Mutating a nanobody against a Sphingobacterium GIY-YIG domain-containing protein

Target sequence: MKHSVYIITDSNRAYLEVGYCTDITNRLHEIKNSATILFGKATKLSNIVYIANFQTQNEAKQRQQELQQFTRMQRERIIRMKNPNWLNLVPLTSPIETKKVVVYA

Starting nanobody, numbered sequentially along the chain: QVQLVESGGGSVQAGGSLRLSCAASGSTFSSSFVGWYRQAPGKQRELVAAISFDGTTRYADFVKGRFTISRDNAKNTVYLQMNSLKPEDTAVYYCKAFPLFLSSPGDKGSYWGQGTQVTVSS

Computed backbone of the complex, before any changes:
Amino acid sequence: MKHSVYIITDSNRAYLEVGYCTDITNRLHEIKNSATILFGKATKLSNIVYIANFQTQNEAKQRQQELQQFTRMQRERIIRMKNPNWLNLVPLTSPIETKKVVVYA
Amino acid sequence: QVQLVESGGGSVQAGGSLRLSCAASGSTFSSSFVGWYRQAPGKQRELVAAISFDGTTRYADFVKGRFTISRDNAKNTVYLQMNSLKPEDTAVYYCKAFPLFLSSPGDKGSYWGQGTQVTVSS
């Protein structure tokens, strides 16, 4: 099982949010789908600009806790070290169904 | 594990007000999308209001300015202030959270509360 710690951002880099998952592609689909269902529009948080993978949950939790304590400047530094151009490291290639407001259960 | 607890439901006469609360444990609402839903007997569950981590809100058309969703991140709670209640607002009200940050491999992508009954009599 792959344990991933990531930083997700918006196009203006106003938010640098640290997250954890075991399937980054599926997680990104979940975030985008939930925003579309709830607000009728794409979420601002769409770009994965940092990702680190671990074989154990304990390693990932330690890294997640470390990054969560980082200041914005510290988060920007680790992004620039591995991703100096701030590219989206996990572009979605799967289709996403176009949504209308629907009843959820 | 994340748990959501709704409170504030009850019975009220038409024209009255209620304030629903949804408190989270095991995760924070500061980085979550949160929605209030309702389900009347024999009807499908429908969205009432939603709030994003950045404060963006959305309301169903039937709300017509009567309800206000808000969040208090310090209390890890999302509220639904319901004013000018009508008998057709009678339903079980549920909150649903989509936390942006999962805390373990077994975490689901979203969570429902157990619901709180709202009854509006004429």

All structures here are computed, and every binding outcome is a prediction drawn from them rather than a measurement.

1. The first step is Phe98Ile in CDR3, where the phenylalanine rests against Arg27, Glu30, Ile31 and Ser34 on a target helix. When you put it into the binder, predicted affinity holds. Isoleucine keeps only Ser34, but binder Leu102 gains a backbone hydrogen bond with target Tyr20, which may compensate. The starting design remains the reference.

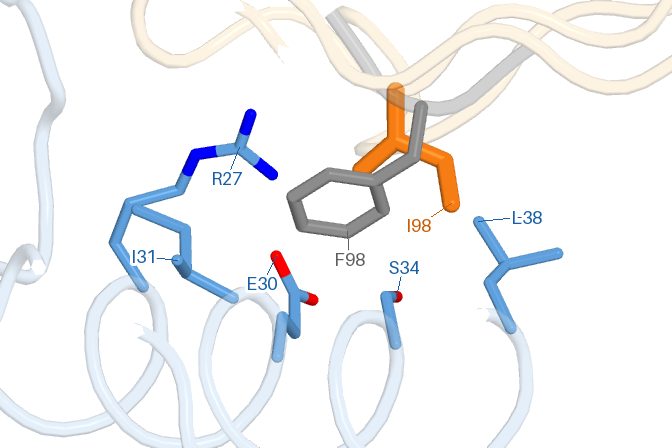
Phe98Ile beside target Arg27, Glu30, Ile31 and Ser34, with the old side chain gray, the new one orange and target residues blue. Throughout, dashed lines are the polar contacts of just the one model drawn; the discussion ignores those that don't recur across predictions.

2. Gly109Tyr replaces a CDR3 glycine that only grazes target Arg27. In terms of predicted binding, it leaves the binder on par with the reference. The tyrosine packs against target Glu30 and hydrogen bonds to its backbone and to Ser34. These contacts bring no clear benefit, so the mutation is set aside.

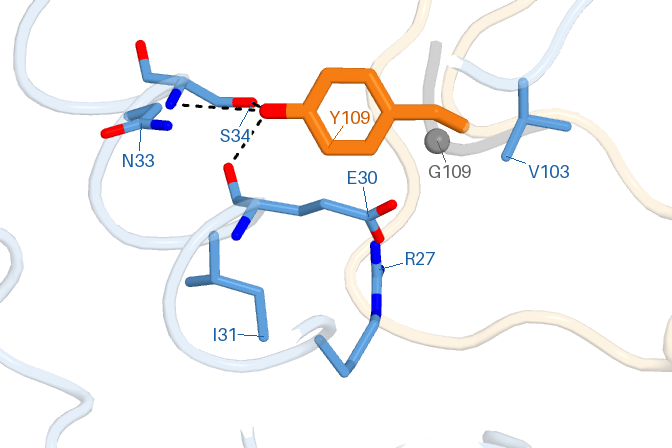
Gly109Tyr with target Arg27, Glu30 and Ser34.

3. Ser103Ala removes a CDR3 hydroxyl that brushes target Tyr20, Gln57 and Lys61. Think of it as neutral for modelled binding. Alanine is just as loosely engaged, suggesting the hydroxyl contributes little. The reference is unchanged.

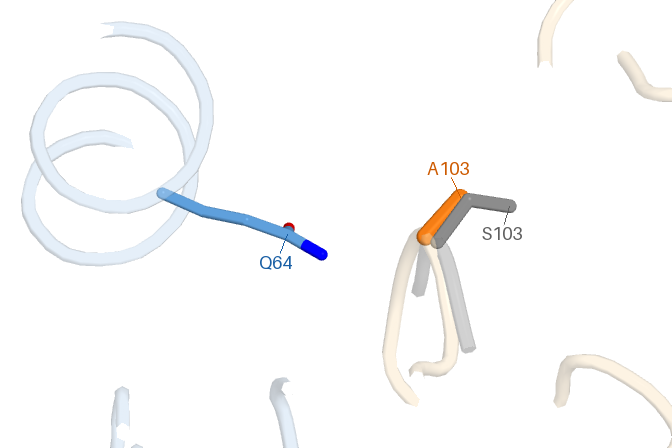
Ser103Ala near target Gln64.

4. Asp54Gln alters a CDR2 residue that lies against target Tyr15 and forms a salt bridge with Lys44. With glutamine there, predicted affinity falls, and the complex cannot be modelled reliably. A longer, uncharged side chain cannot make that salt bridge, which is the likely cost. Asp54 stays.

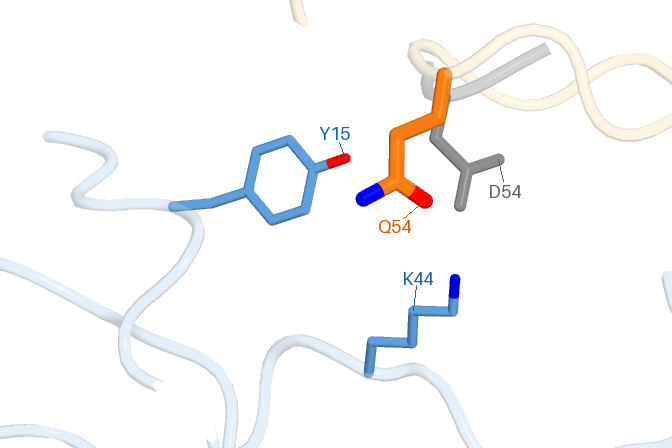
Asp54Gln with target Tyr15 and Lys44.

5. Ser104Asn lengthens a CDR3 residue in faint contact with target Tyr20 and Gln57. The resulting binder is expected to match the reference. The amide hydrogen bonds to target Gln57 and Lys61, but such bonds may do little more than replace those to water. It is not kept.

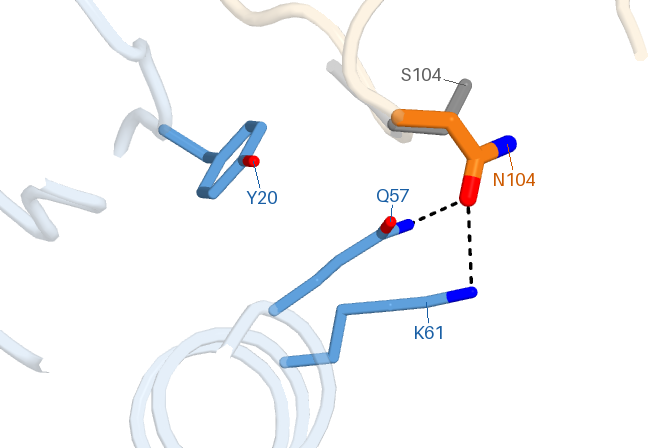
Ser104Asn with target Tyr20, Gln57 and Lys61.

6. This step combines Arg58Met, Phe98Asn and Pro99Tyr. In CDR2, Arg58 hydrogen bonds to the target's Leu38 backbone and leans on Phe39. In CDR3, Phe98 covers the target helix and Pro99's backbone bonds to Arg27. Think of the trio as a predicted downgrade. No dependable pose emerges. Lost hydrogen bonding, lost packing or a reshaped loop could each be responsible, and all three mutations are dropped.

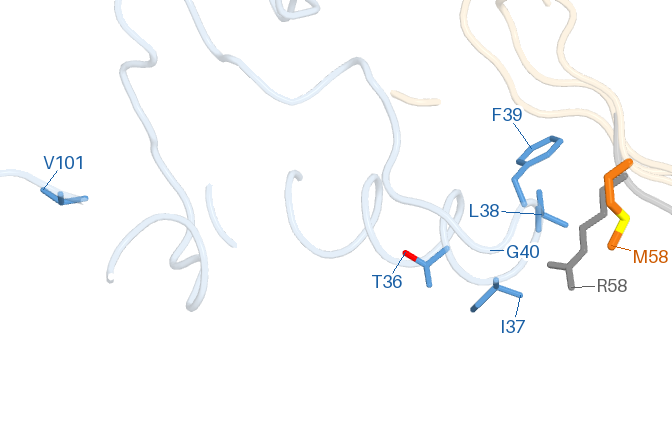
Arg58Met beside target Leu38 and Phe39.

7. Leu100Ser, Ser103Thr and Gly109His all fall in CDR3. Leu100 packs against target Ile31 and bonds through its backbone to Tyr6 and Arg27, while the other two are peripheral. When you put these in, computed affinity holds. Ser100 retains the Arg27 bond, and binder Pro99 takes up the Ile31 contact, perhaps covering for the leucine. Thr103 stays marginal and His109 finds no lasting partner. None carries forward.

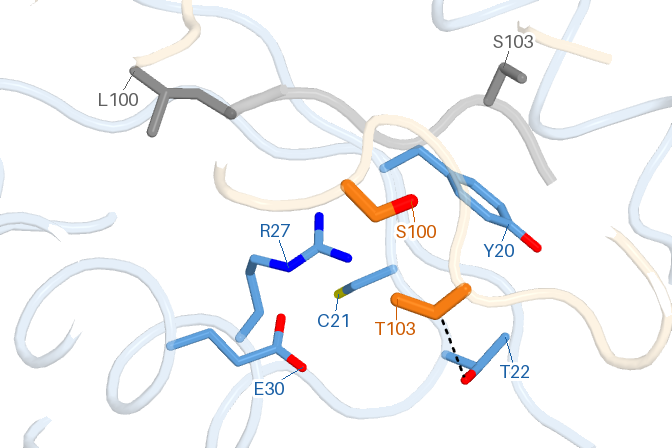
Leu100Ser and Ser103Thr near target Tyr20, Thr22 and Arg27, with the old binder laid onto the new pose.

8. Ala50Met enlarges a CDR2 residue that sits against target Phe39. For binding, it is predicted to make the binder inferior to the reference. The model finds no convincing placement, plausibly because there is room for a methyl group here and little more. Ala50 stays.

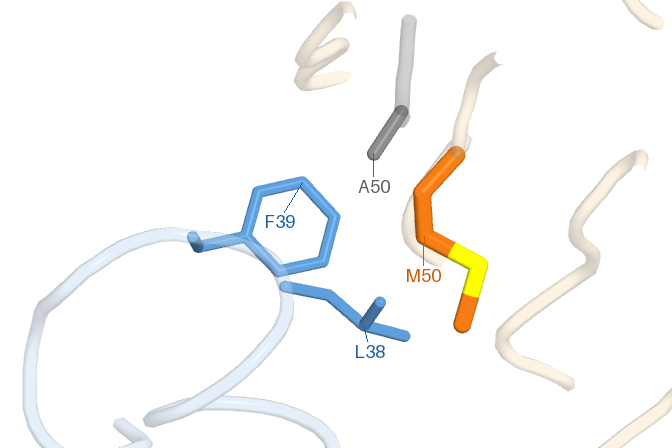
Ala50Met with target Leu38 and Phe39.

9. Leu100Phe puts a ring in place of the CDR3 leucine that contacts target Tyr6, Arg27 and Ile31. Think of it as neutral in the prediction. Phe100 has no stable contact, and binder Pro99 and Leu102 both let go of Arg27, while Phe98 gains target Leu38. The contacts don't readily explain why so much loss is tolerated. The reference stands.

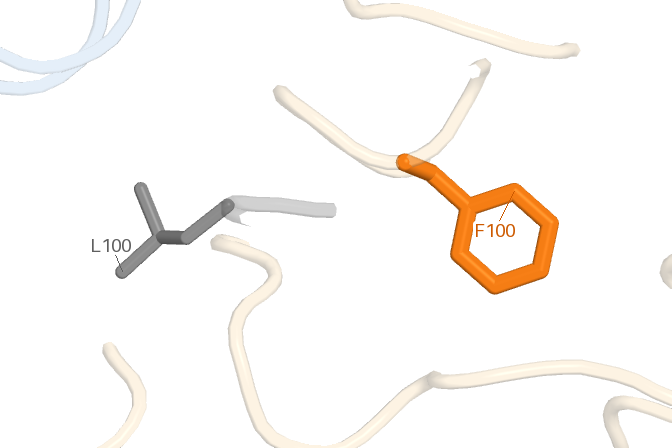
Leu100Phe, with the old binder laid onto the new pose.

10. Next come Thr56Asp and Arg58Asn in CDR2, together with Gly109Tyr. Thr56 skims target Phe39 and Lys41, Arg58 engages Leu38 and Phe39, and Gly109 grazes Arg27. When you put all three in, predicted affinity rises, and this becomes the reference. Asp56 forms a salt bridge with Lys41, Asn58 preserves the arginine's contacts, and Tyr109 packs against Arg27 and Glu30. Binder Leu102 also gains a backbone bond with target Tyr20. Since Gly109Tyr alone was neutral, a more negative CDR2 facing the target's lysines is a plausible explanation, though neither CDR2 mutation is tested alone.

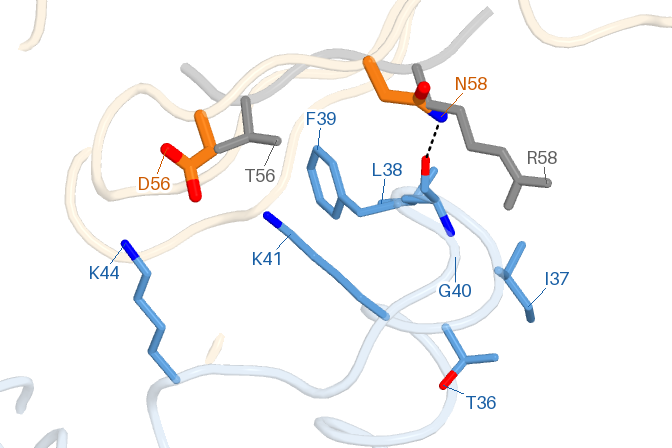
Thr56Asp and Arg58Asn with target Leu38, Phe39, Lys41 and Lys44.

11. Ser31Tyr in CDR1 is joined by Thr57Arg and Leu100Phe. Binder Ser31 hydrogen bonds to target Glu17, Thr57 hardly reaches Phe39, and Leu100 contacts Tyr6, Arg27 and Ile31. In terms of modelled binding, the result is level with the reference. Tyr31 packs against Glu17, Arg57 remains peripheral, and Phe100 meets target Ile31 and Leu45 but loses the Arg27 bond. Gains and losses may cancel, and the set is not kept.

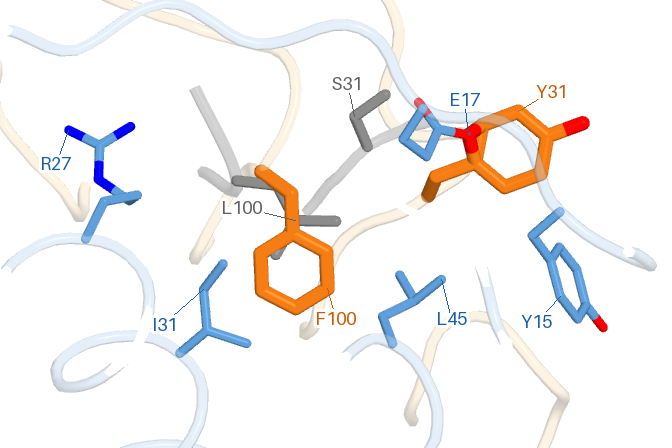
Ser31Tyr and Leu100Phe with target Tyr15, Glu17, Arg27, Ile31 and Leu45.

12. Ser31Phe, on its own, replaces the CDR1 serine that bonds to target Glu17. Think of it as a large predicted upgrade, and the new reference. The ring packs against both Tyr15 and Glu17, and that buried surface apparently outweighs losing the serine's bond and the one between binder Leu102 and target Tyr20. Tyrosine did not pick up Tyr15 in step 11, but its companion mutations prevent a clean comparison.

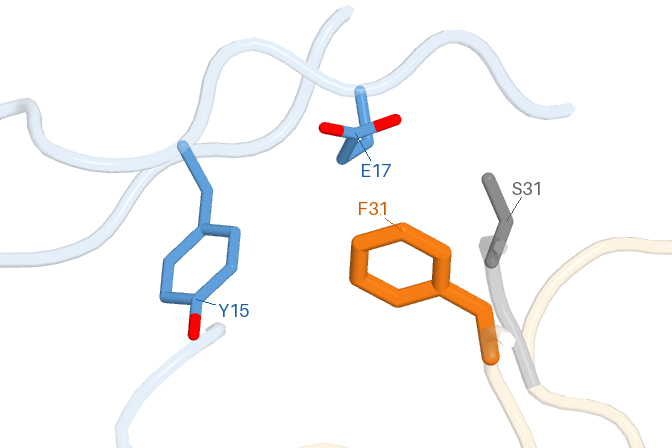
Ser31Phe with target Tyr15 and Glu17.

13. Leu102Val shortens a CDR3 side chain that rests on target Arg27, at a position whose backbone now bonds to Gln64. When you put valine in, expected affinity rises, and the reference moves again. The Gln64 bond survives, while Arg27 is released and packs against binder Tyr109. The smaller residue may let these neighbors settle more comfortably.

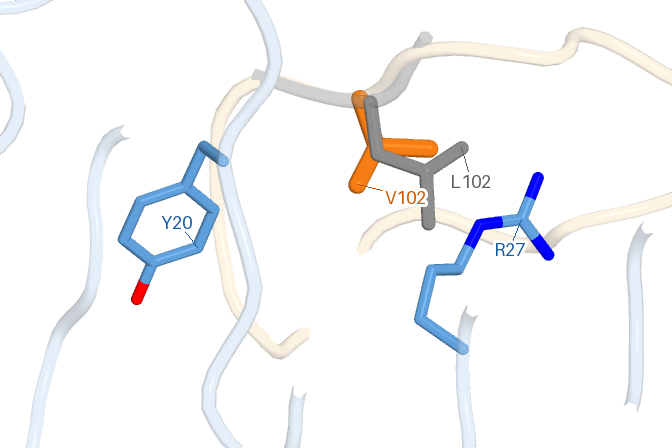
Leu102Val near target Tyr20 and Arg27.

14. This step makes Phe33Leu in CDR1, plus Phe98Ile and Pro99Ala. Phe33 covers target Ser34, Ala35, Leu38 and Phe39, Phe98 now touches Leu38, and Pro99's backbone bonds to Arg27. The predictions put this binder on par with the reference. Leu33 keeps the whole patch and adds Thr43, Ile98 touches Ser34 instead, and Ala99 retains the backbone bond. Aliphatic side chains seem adequate here, but the reference stays.

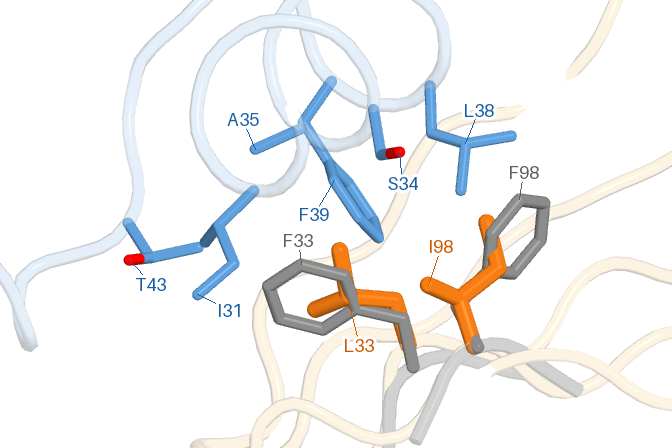
Phe33Leu and Phe98Ile with target Ser34, Ala35, Leu38, Phe39 and Thr43.

15. Pro99Ala returns with Ser104His and Gly106Thr, all in CDR3. Pro99 bonds to target Arg27, Ser104 brushes Tyr20 and Gln57, and Gly106 has no regular partner. Think of the set as a downgrade to computed binding. Ala99 keeps its bond, His104 bonds to target Lys61, and Thr106 stays unengaged. Binder Pro105 loses target Thr22 and Tyr109 loses Glu30, but both also happened in step 14, so the contacts leave the drop unexplained. Altered loop geometry is one possibility. The set is discarded.

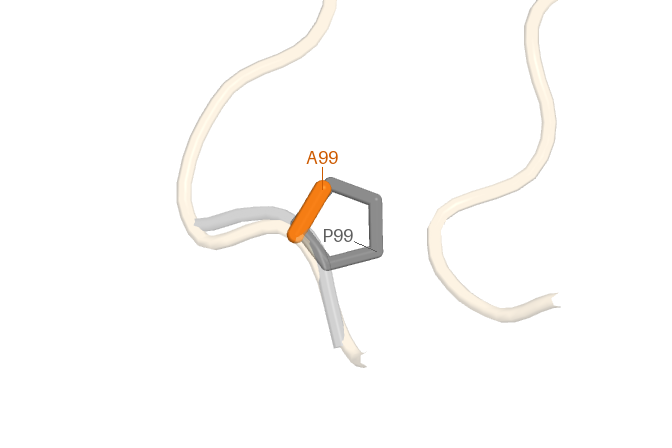
Close-up of Pro99Ala.

16. Ala50Trp replaces the CDR2 alanine now tucked against target Leu38 and Phe39. When you put it in, predicted affinity falls sharply, and no trustworthy pose is found. As with methionine, crowding is the likely cause, here from a much bulkier, rigid ring. Ala50 is retained.

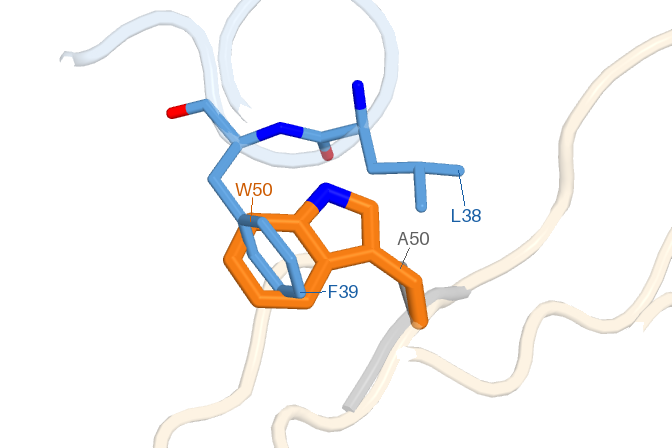
Ala50Trp with target Leu38 and Phe39, the variant laid onto the earlier design's pose.

The best design overall comes from step 13 and carries Ser31Phe, Thr56Asp, Arg58Asn, Leu102Val and Gly109Tyr. It has a confidently modelled interface and is predicted to bind far better than the start.

Final sequence: QVQLVESGGGSVQAGGSLRLSCAASGSTFSFSFVGWYRQAPGKQRELVAAISFDGDTNYADFVKGRFTISRDNAKNTVYLQMNSLKPEDTAVYYCKAFPLFVSSPGDKYSYWGQGTQVTVSS

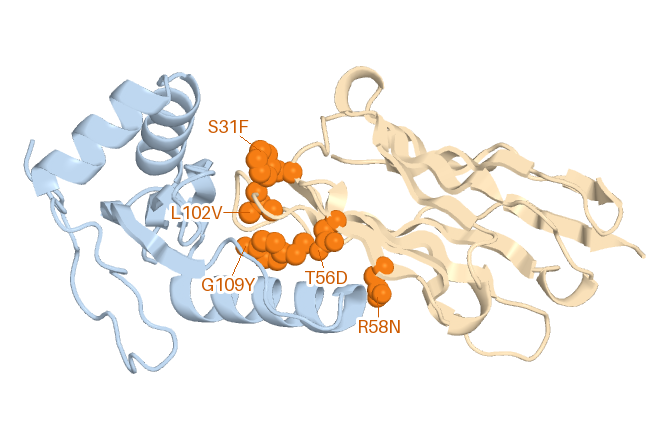
The final complex, with the target pale blue, the binder pale orange and the side chains that differ from the start as orange spheres.

For this target, the predictions favor snug packing around its Leu38 and Phe39, with a hydrophobic residue at binder position 33, a small alanine at 50, and a hydrogen bond donor at 58 for the Leu38 backbone. They favor phenylalanine at binder position 31 against target Tyr15 and Glu17, the clearest single gain. They also favor acidic residues facing the target's lysines: Asp54 at Lys44 and, less certainly, Asp56 at Lys41.

In CDR3, the preferred design has a compact valine at 102, backbone bonds to target Arg27 and Gln64, and packing from Phe101, Pro105 and Tyr109. Binder positions 98, 100 and 103 tolerate some substitution, and extra hydrogen bonds from 104 bring no evident gain. Above all, the predictions argue against adding bulk at position 50 or removing the charge at 54.